Biochemist: The target is N-(5'-phosphoribosyl)anthranilate isomerase from Sulfolobaceae, with this sequence: MVKVKFCGIASLEDAILAEKLGADFIGFVTDTASPRFVKKDFIGFVRRYVEIPTVEVIVKGNVSESIDKTKADLIQIHRVLTRRELDEIHMYRKKVILYVPSSDMYQEYFRSVISMGFNVLVDSEIKGSKVNLDLARGWAKEYEIGIGGGISPDNLHDFLSINPKWIDVSSGIEKYKGKKDPSKMLKIIEGVRKWKYTQ

The starting minibinder is: MDDDFEKNARASLVRLAREYGKILKESGMEKLLRSLRKFIKEKLKAEDLVDENGRKLTPEEKDELAREVSEELDRQ

Co-folded model of the target and the binder:
């Protein structure tokens, strides 16, 4: 059964709405370069209002320190890690989501992080570019993965047909950067529910 | 920056009612609208909400906020 993650939550009202509409996870970007940036303490504050799992998304920074400091239930690391970094955080693998670029160049990296037991999100290689759905479909046949990279109500079916463990939706449900569109959020939730019904 | 989360919670609850209420009415989702009202009332009672100066809201001020949010949901 495909799970739904709404990422880039930057307001309390969007977090509450995501839960009430039926999202399974919500994500918060704590990288200051992001137009969706929030402080780590905002995540702790939001958790007083929502019960669904929270995910802190980082790009840069020390991975062990970020895991130790997070106020979220899970941490997503949205960059490719070195082997040293992977070994360093392996004991935390069940609370870690690792980004893997949807590119043939990263097949060995994908196999490595999957075999180490990390949660894996396959996403576009270049910010704003299309995810490689054919590659992701091949990986999803053998392994449980999340998928993201340009998901919107208009293309949702293409991503669901991959049968991923979860979908990760951010900009495709926004009115503008940092503000979610309730109608688009609802369309995603309804589209996933219809998909589950017909399976 | 959203530095004073507690001070902004009131505005967030009002915005939620405004935006969510519109969607629920247009979509005919009365069950979710009732769920939202119940949620907001419960959070207003359980949370030590503060005003712009950091002063905790009185029970009467919380009741007024709950009424404002309920009215906002009904207007949609």
């Amino acid at each position: 059964m495909v799970k739904v993650k709404f990422c880039g939550i930057a307001s309390l009202e969007d977090a509450i709405l995501a839960e009430k509409l039926g999202a399974d996870f919500i994500g918060f970007v704590t990288d200051t370069a992001s137009p969706r940036f929030v402080k780590k303490d905002f995540i702790g504050f939001v958790r007083r209002y929502v019960e669904i799992p929270t995910v802190e998304v980082i790009v840069k920074g020390n991975v062990s320190e970020s895991i130790d400091k997070t106020k979220a239930d899970l941490i997503q690391i949205h960059r490719v890690l070195t082997r040293r970094e992977l070994d360093e955080i392996h004991m935390y693998r069940k609370k870690v989501i690792l980004y893997v670029p949807s590119s043939d160049m990263y097949q060995e990296y994908f196999r490595s992080v999957i075999s180490m037991g990390f949660n894996v999100l396959v996403d576009s290689e270049i910010k704003g570019s299309k995810v490689n759905l054919d590659l992701a479909r091949g990986w999803a046949k053998e392994y449980e993965i999340g998928i993201g990279g340009g998901i919107s109500p208009d293309n949702l079916h293409d991503f669901l047909s991959i049968n991923p463990k979860w979908i990760d939706v951010s900009s495709g449900i926004e009115k503008y950067k940092g503000k979610k569109d309730p109608s688009k959020m609802l369309k995603i939730i309804e589209g996933v529910r219809k998909w589950k019904y017909t399976q | 920056m959203d530095d004073d989360f507690e001070k902004n919670a009131r505005a967030s609850l009002v915005r939620l009612a405004r935006e969510y209420g519109k969607i629920l009415k247009e979509s005919g989702m009365e069950k979710l609208l009732r769920s939202l009202r119940k949620f907001i009332k419960e959070k207003l009672k359980a949370e030590d909400l503060v005003d712009e100066n950091g002063r905790k809201l009185t029970p009467e001020e919380k009741d007024e906020l709950a009424r404002e949010v309920s009215e906002e949901l009904d207007r949609q």

Structural biologist: Every structure and effect discussed here comes from a computer prediction, and none is measured.

Biochemist: What does Ser27Arg + Leu32Glu do? In the binder, Ser27 on helix 1 grazes target Leu186, and Leu32 on helix 2 grazes target Lys20.

Structural biologist: The modelled interface improves greatly, and this becomes the working design. Arg27 lies against Leu186 and forms a salt bridge with target Glu190, while Glu32 has no steady partner. Arginine's long stem and charged tip plausibly suit that mixed surface, though the replacements are not separated.

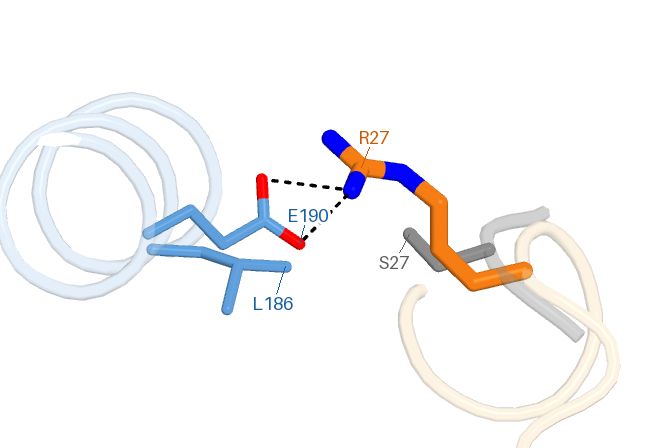
Ser27Arg beside target Leu186 and Glu190, with the old side chain gray, the new one orange and target residues blue. Throughout, dashed lines are the polar contacts of just the one model drawn; the description keeps to bonds found in a majority of the models.

Biochemist: Binder Lys43, on helix 2, touches target Tyr49 and hydrogen-bonds to the backbone of target Arg48. What about Lys43Phe?

Structural biologist: It ranks lower, so lysine stays. The ring still meets Tyr49 but cannot donate the hydrogen bond, which probably accounts for the loss.

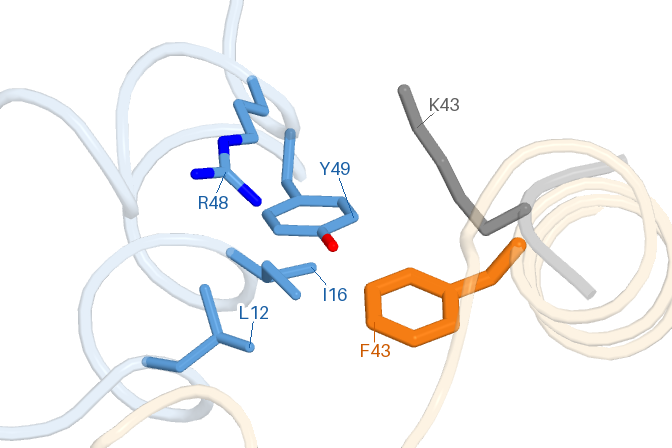
Lys43Phe with target Leu12, Ile16, Arg48 and Tyr49.

Biochemist: And Glu47Asn, in the binder loop that rests against target Tyr49?

Structural biologist: That is a better predicted binder, and it is carried forward. Asn47 keeps the same contact. Elsewhere, binder Glu32 and Ser35 make polar bonds to target Lys20, and binder Glu19 no longer sits near the like charge of target Asp14. The benefit may come indirectly, through a small resettling of the binder.

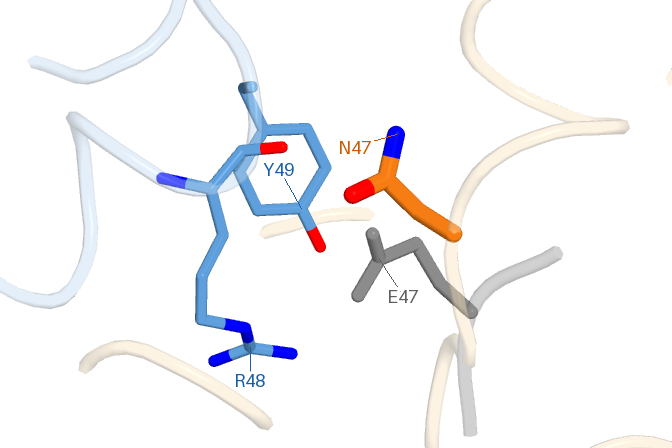
Glu47Asn with target Arg48 and Tyr49.

Biochemist: How about Phe5Tyr + Asn8Gln + Leu44Ile? Of these binder residues, only Phe5, on helix 1, has steady contacts, with target Asp41, Phe42 and Phe45.

Structural biologist: The candidate ranks higher and becomes the working design. Tyr5 keeps those neighbours, Gln8 and Ile44 stay off the target, and binder Ala9 now nestles against target Phe45 and Tyr49. A closer fit on that aromatic patch may help, but no single replacement can take the credit.

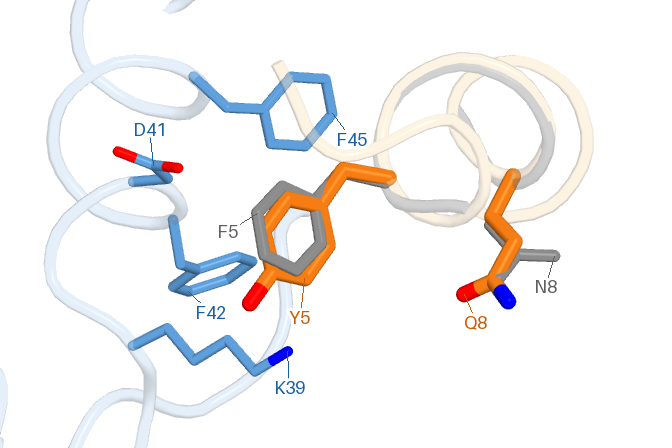
Phe5Tyr and Asn8Gln with target Lys39, Asp41, Phe42 and Phe45.

Biochemist: Consider Asp4Glu + Glu19Ser + Lys43Phe. Binder Asp4 has no lasting contact, and binder Glu19 pairs with target Lys179. Lys43 now forms a salt bridge with the target's own Glu19 and engages both the backbone and side chain of target Tyr49.

Structural biologist: The modelled interface deteriorates. Glu4 stays free, Ser19 only brushes target Pro182, and Phe43 touches target Ile16 and Tyr49. Losing both salt bridges is a likely cause.

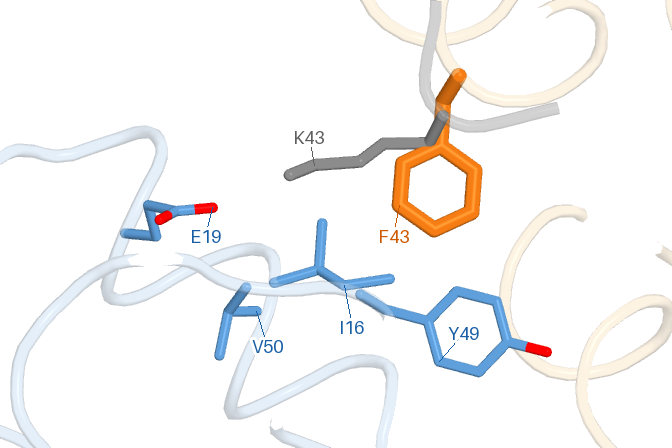
Lys43Phe with target Ile16, Glu19, Tyr49 and Val50.

Biochemist: What if Lys43, with those same partners, changes in Lys22Arg + Lys43Phe? Binder Lys22 has no steady hold on the target.

Structural biologist: This is expected to be a weaker binder. Phe43 again gives up the polar bonds, and Arg22 comes near target Lys175, a like charge. Either could contribute.

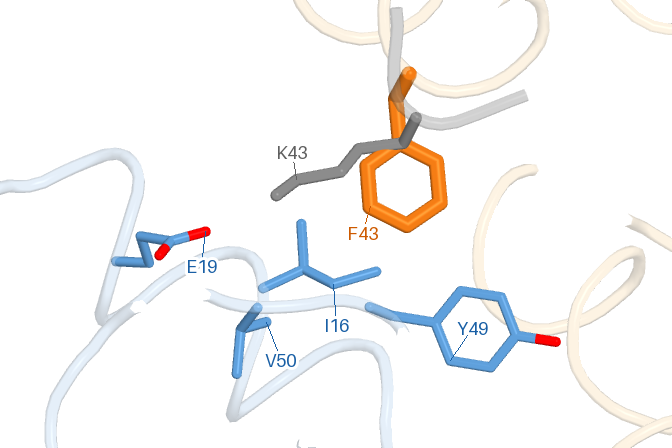
Lys43Phe shown among target Ile16, Glu19, Tyr49 and Val50.

Biochemist: How does Ala9Leu + Leu36Ile fare? Binder Ala9 sits against target Phe45 and Tyr49, and binder Leu36 just reaches target Lys20.

Structural biologist: It ranks far lower, and the binder shifts on the target. Ile36 leans on Lys20, but Leu9 retains only Tyr49, and binder Glu6 loses target Phe45 and Arg48. Leucine may be too bulky here, although Ile36 could share the blame.

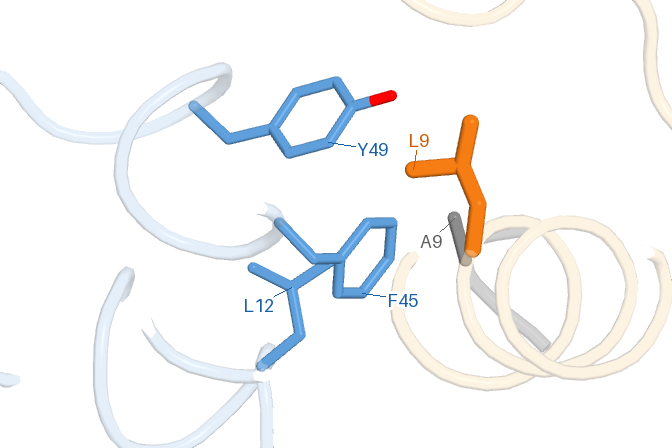
Ala9Leu with target Leu12, Phe45 and Tyr49.

Biochemist: And Asp3Thr + Ala9Val + Glu61Asp? Among these, only Ala9 touches the target, at that same aromatic pair.

Structural biologist: The ranking is essentially unchanged, so the working design stands. Val9 keeps both aromatics and adds target Leu12, while Thr3 and Asp61 make no steady contact. There seems to be room for valine, with no evident reward.

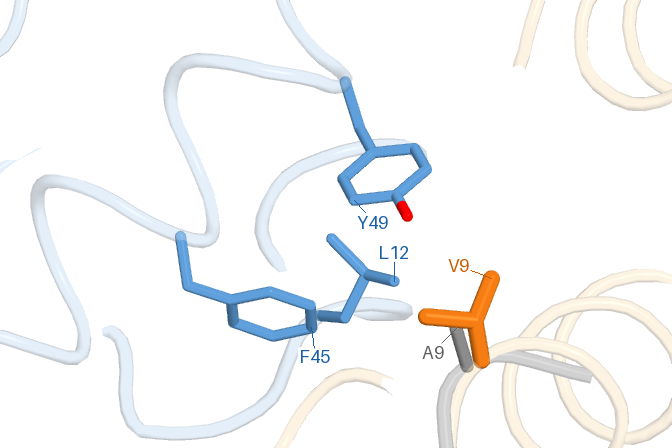
Ala9Val with target Leu12, Phe45 and Tyr49.

Biochemist: What does Lys43Phe do alone in the present working design, where the lysine holds target Glu19 and Tyr49?

Structural biologist: It gives a poorer predicted binder. Phe43 meets target Ile16 and Tyr49, but the salt bridge and hydrogen bond vanish, and binder Ala9 leaves its aromatic neighbours. This replacement is enough to lower the ranking, apparently because nonpolar contact cannot make up for the lysine's bonds.

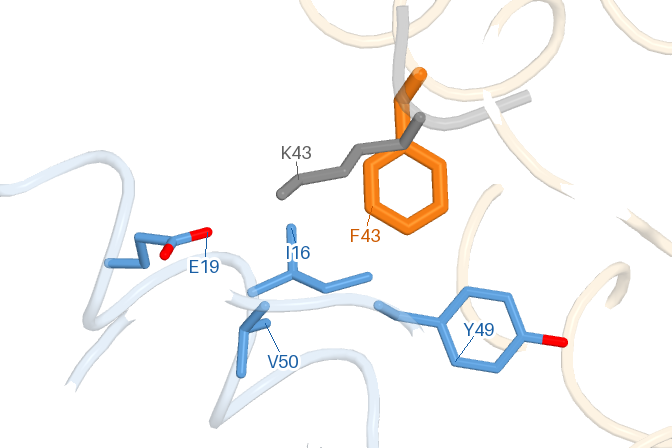
Lys43Phe next to target Ile16, Glu19, Tyr49 and Val50.

Biochemist: What about Ala11Gln, at a helix 1 position with no steady target contact?

Structural biologist: The modelled interface holds level, and alanine stays. Gln11 finds no partner either, which probably explains the indifference.

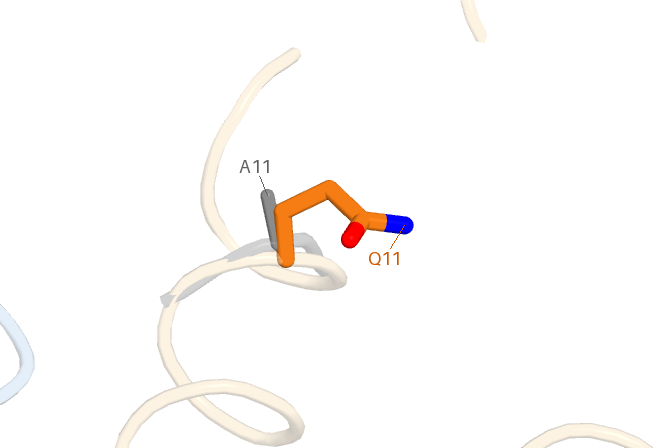
Ala11Gln, with no target residue close enough to be drawn.

Biochemist: Take Arg27Met + Asp48Asn. Binder Arg27 engages target Leu186 and Glu190, while binder Asp48, in the loop, skims target Arg48.

Structural biologist: It ranks about the same and is not adopted. Met27 keeps Leu186 without the salt bridge, and Asn48 skims target Tyr49. Covering Leu186 may therefore matter more than the charge, unless other changes compensate, such as a new hydrogen bond from binder Glu6 to Tyr49.

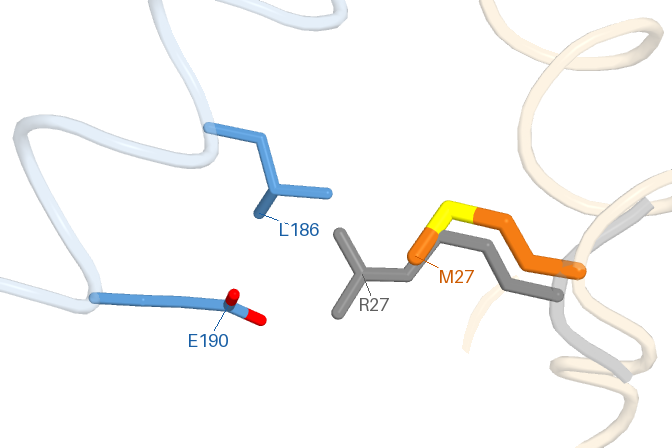
Arg27Met with target Leu186 and Glu190.

Biochemist: And Ser12Trp + Lys43Val? Binder Ser12 lies against target Leu12 and Glu13, hydrogen-bonding to the latter, and Lys43 holds target Glu19 and Tyr49.

Structural biologist: That is expected to be a much weaker binder. Trp12 spreads onto target Ser11, Phe42 and Phe45 but loses the hydrogen bond, and Val43 keeps only nonpolar contact with Tyr49. Binder Glu19 also approaches the like charge of target Glu13. Crowding and lost polar bonds could both be responsible.

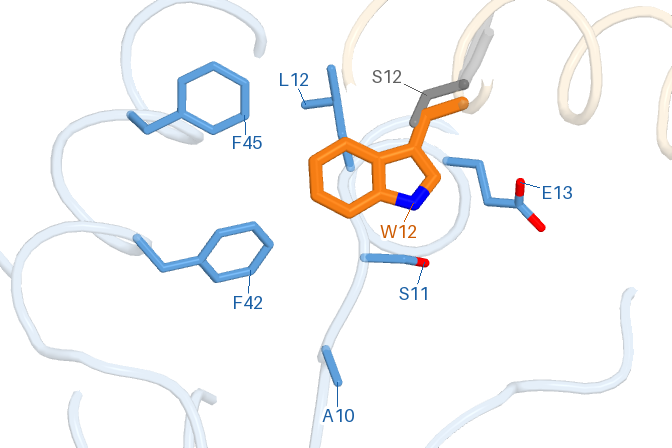
Ser12Trp with target Ala10, Ser11, Leu12, Glu13, Phe42 and Phe45.

Biochemist: What happens with Ala9Phe alone, where the alanine meets target Phe45 and Tyr49?

Structural biologist: The modelled interface deteriorates. Phe9 reaches target Leu12, Ile16 and Tyr49 but leaves Phe45, and binder Tyr5 loses target Asp41. Taken with the leucine and valine candidates, this suggests a space that fits only small side chains.

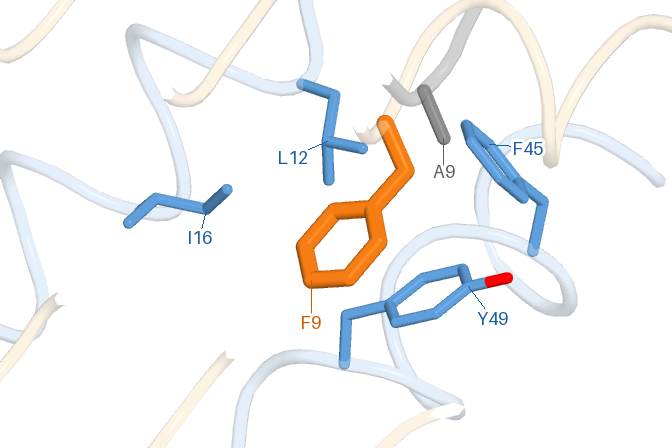
Ala9Phe with target Leu12, Ile16, Phe45 and Tyr49.

Biochemist: How about Glu6Val + Leu36Tyr? Binder Glu6 rests on target Phe45 and pairs with target Arg48, while Leu36 hardly reaches target Lys20.

Structural biologist: The result is a far poorer predicted binder. Val6 keeps Phe45 but has no charge for Arg48, and Tyr36 remains marginal. The lost salt bridge is one suspect, but both candidates that alter Leu36 fall steeply, so that position may matter in a way its contacts do not show.

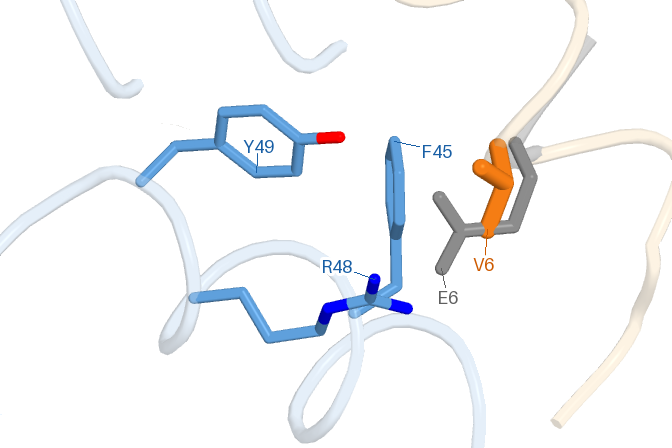
Glu6Val with target Phe45, Arg48 and Tyr49.

Biochemist: What of Tyr5Phe + Lys43Arg + Asn47Glu? Binder Tyr5 touches target Asp41, Phe42 and Phe45, Lys43 holds target Glu19 and Tyr49, and Asn47 also touches Tyr49.

Structural biologist: It ranks lower. Phe5 keeps the same neighbours, and Glu47 gains a salt bridge with target Arg48. Arg43 bonds to the backbone of Arg48 instead of Tyr49 and misses Glu19. Positive charge alone may not suffice at position 43, but the candidate also reverses two adopted replacements, so the cause is uncertain.

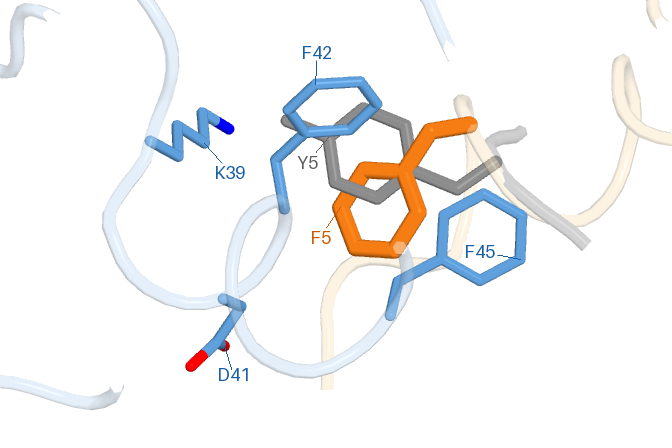
Tyr5Phe with target Lys39, Asp41, Phe42 and Phe45.

Biochemist: And Leu16Asn + Tyr20Met + Lys43Trp? On helix 1, Leu16 covers target Ile16 and Leu17, and Tyr20 covers target Leu17 and Leu21. Lys43 has its usual partners, target Glu19 and Tyr49.

Structural biologist: This candidate ranks far lower, and the prediction cannot place it reliably, so no new contacts can be described. Putting a polar residue on a hydrophobic patch, removing an aromatic ring and losing the lysine could each hurt.

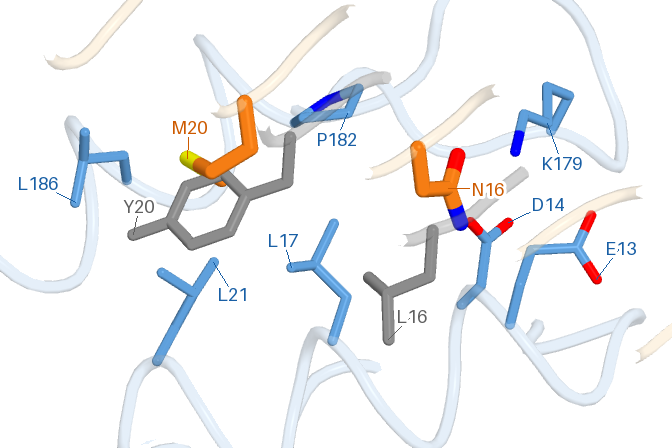
Tyr20Met and Leu16Asn with target residues including Leu17, Leu21, Pro182 and Leu186.

Biochemist: Which design comes out best overall?

Structural biologist: The working design, carrying Phe5Tyr + Asn8Gln + Ser27Arg + Leu32Glu + Leu44Ile + Glu47Asn. It ranks far above the start, and its interface is predicted with confidence: MDDDYEKQARASLVRLAREYGKILKERGMEKELRSLRKFIKEKIKANDLVDENGRKLTPEEKDELAREVSEELDRQ

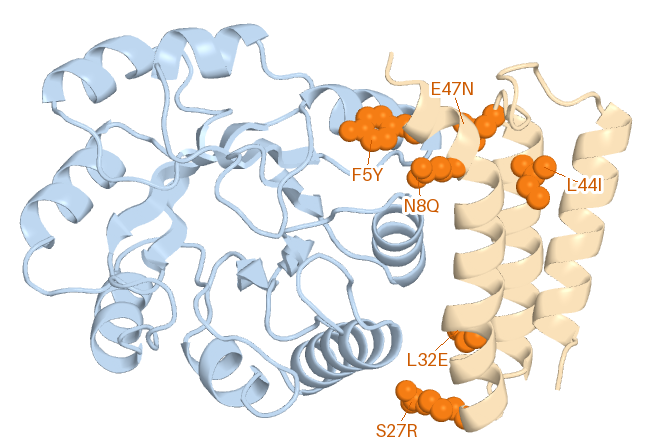
The whole final complex, with the target pale blue, the binder pale orange and side chains that differ from the start as orange spheres.

Biochemist: What does this target want from a binder?

Structural biologist: The predictions favor nonpolar contact along helix 1, supported by well-placed polar bonds. That means an aromatic ring at binder position 5 for target Phe42 and Phe45, alanine or valine at 9, and a long side chain at 27 for target Leu186. Binder Leu16 and Tyr20 cover the patch around target Leu17, while Ile23 and Phe39, never varied, cover target Pro182 and Ile16 respectively.

Among polar residues, they favor Lys43 for target Glu19 and Tyr49, and asparagine over glutamate at 47. Binder Glu6, Ser12 and Glu19 look worth keeping for target Arg48, Glu13 and Lys179, though they are only changed in combinations. The predictions argue against bulk at 9 and phenylalanine at 43 and, less certainly, against bulk at 12, altering Leu36 or bringing like charges together.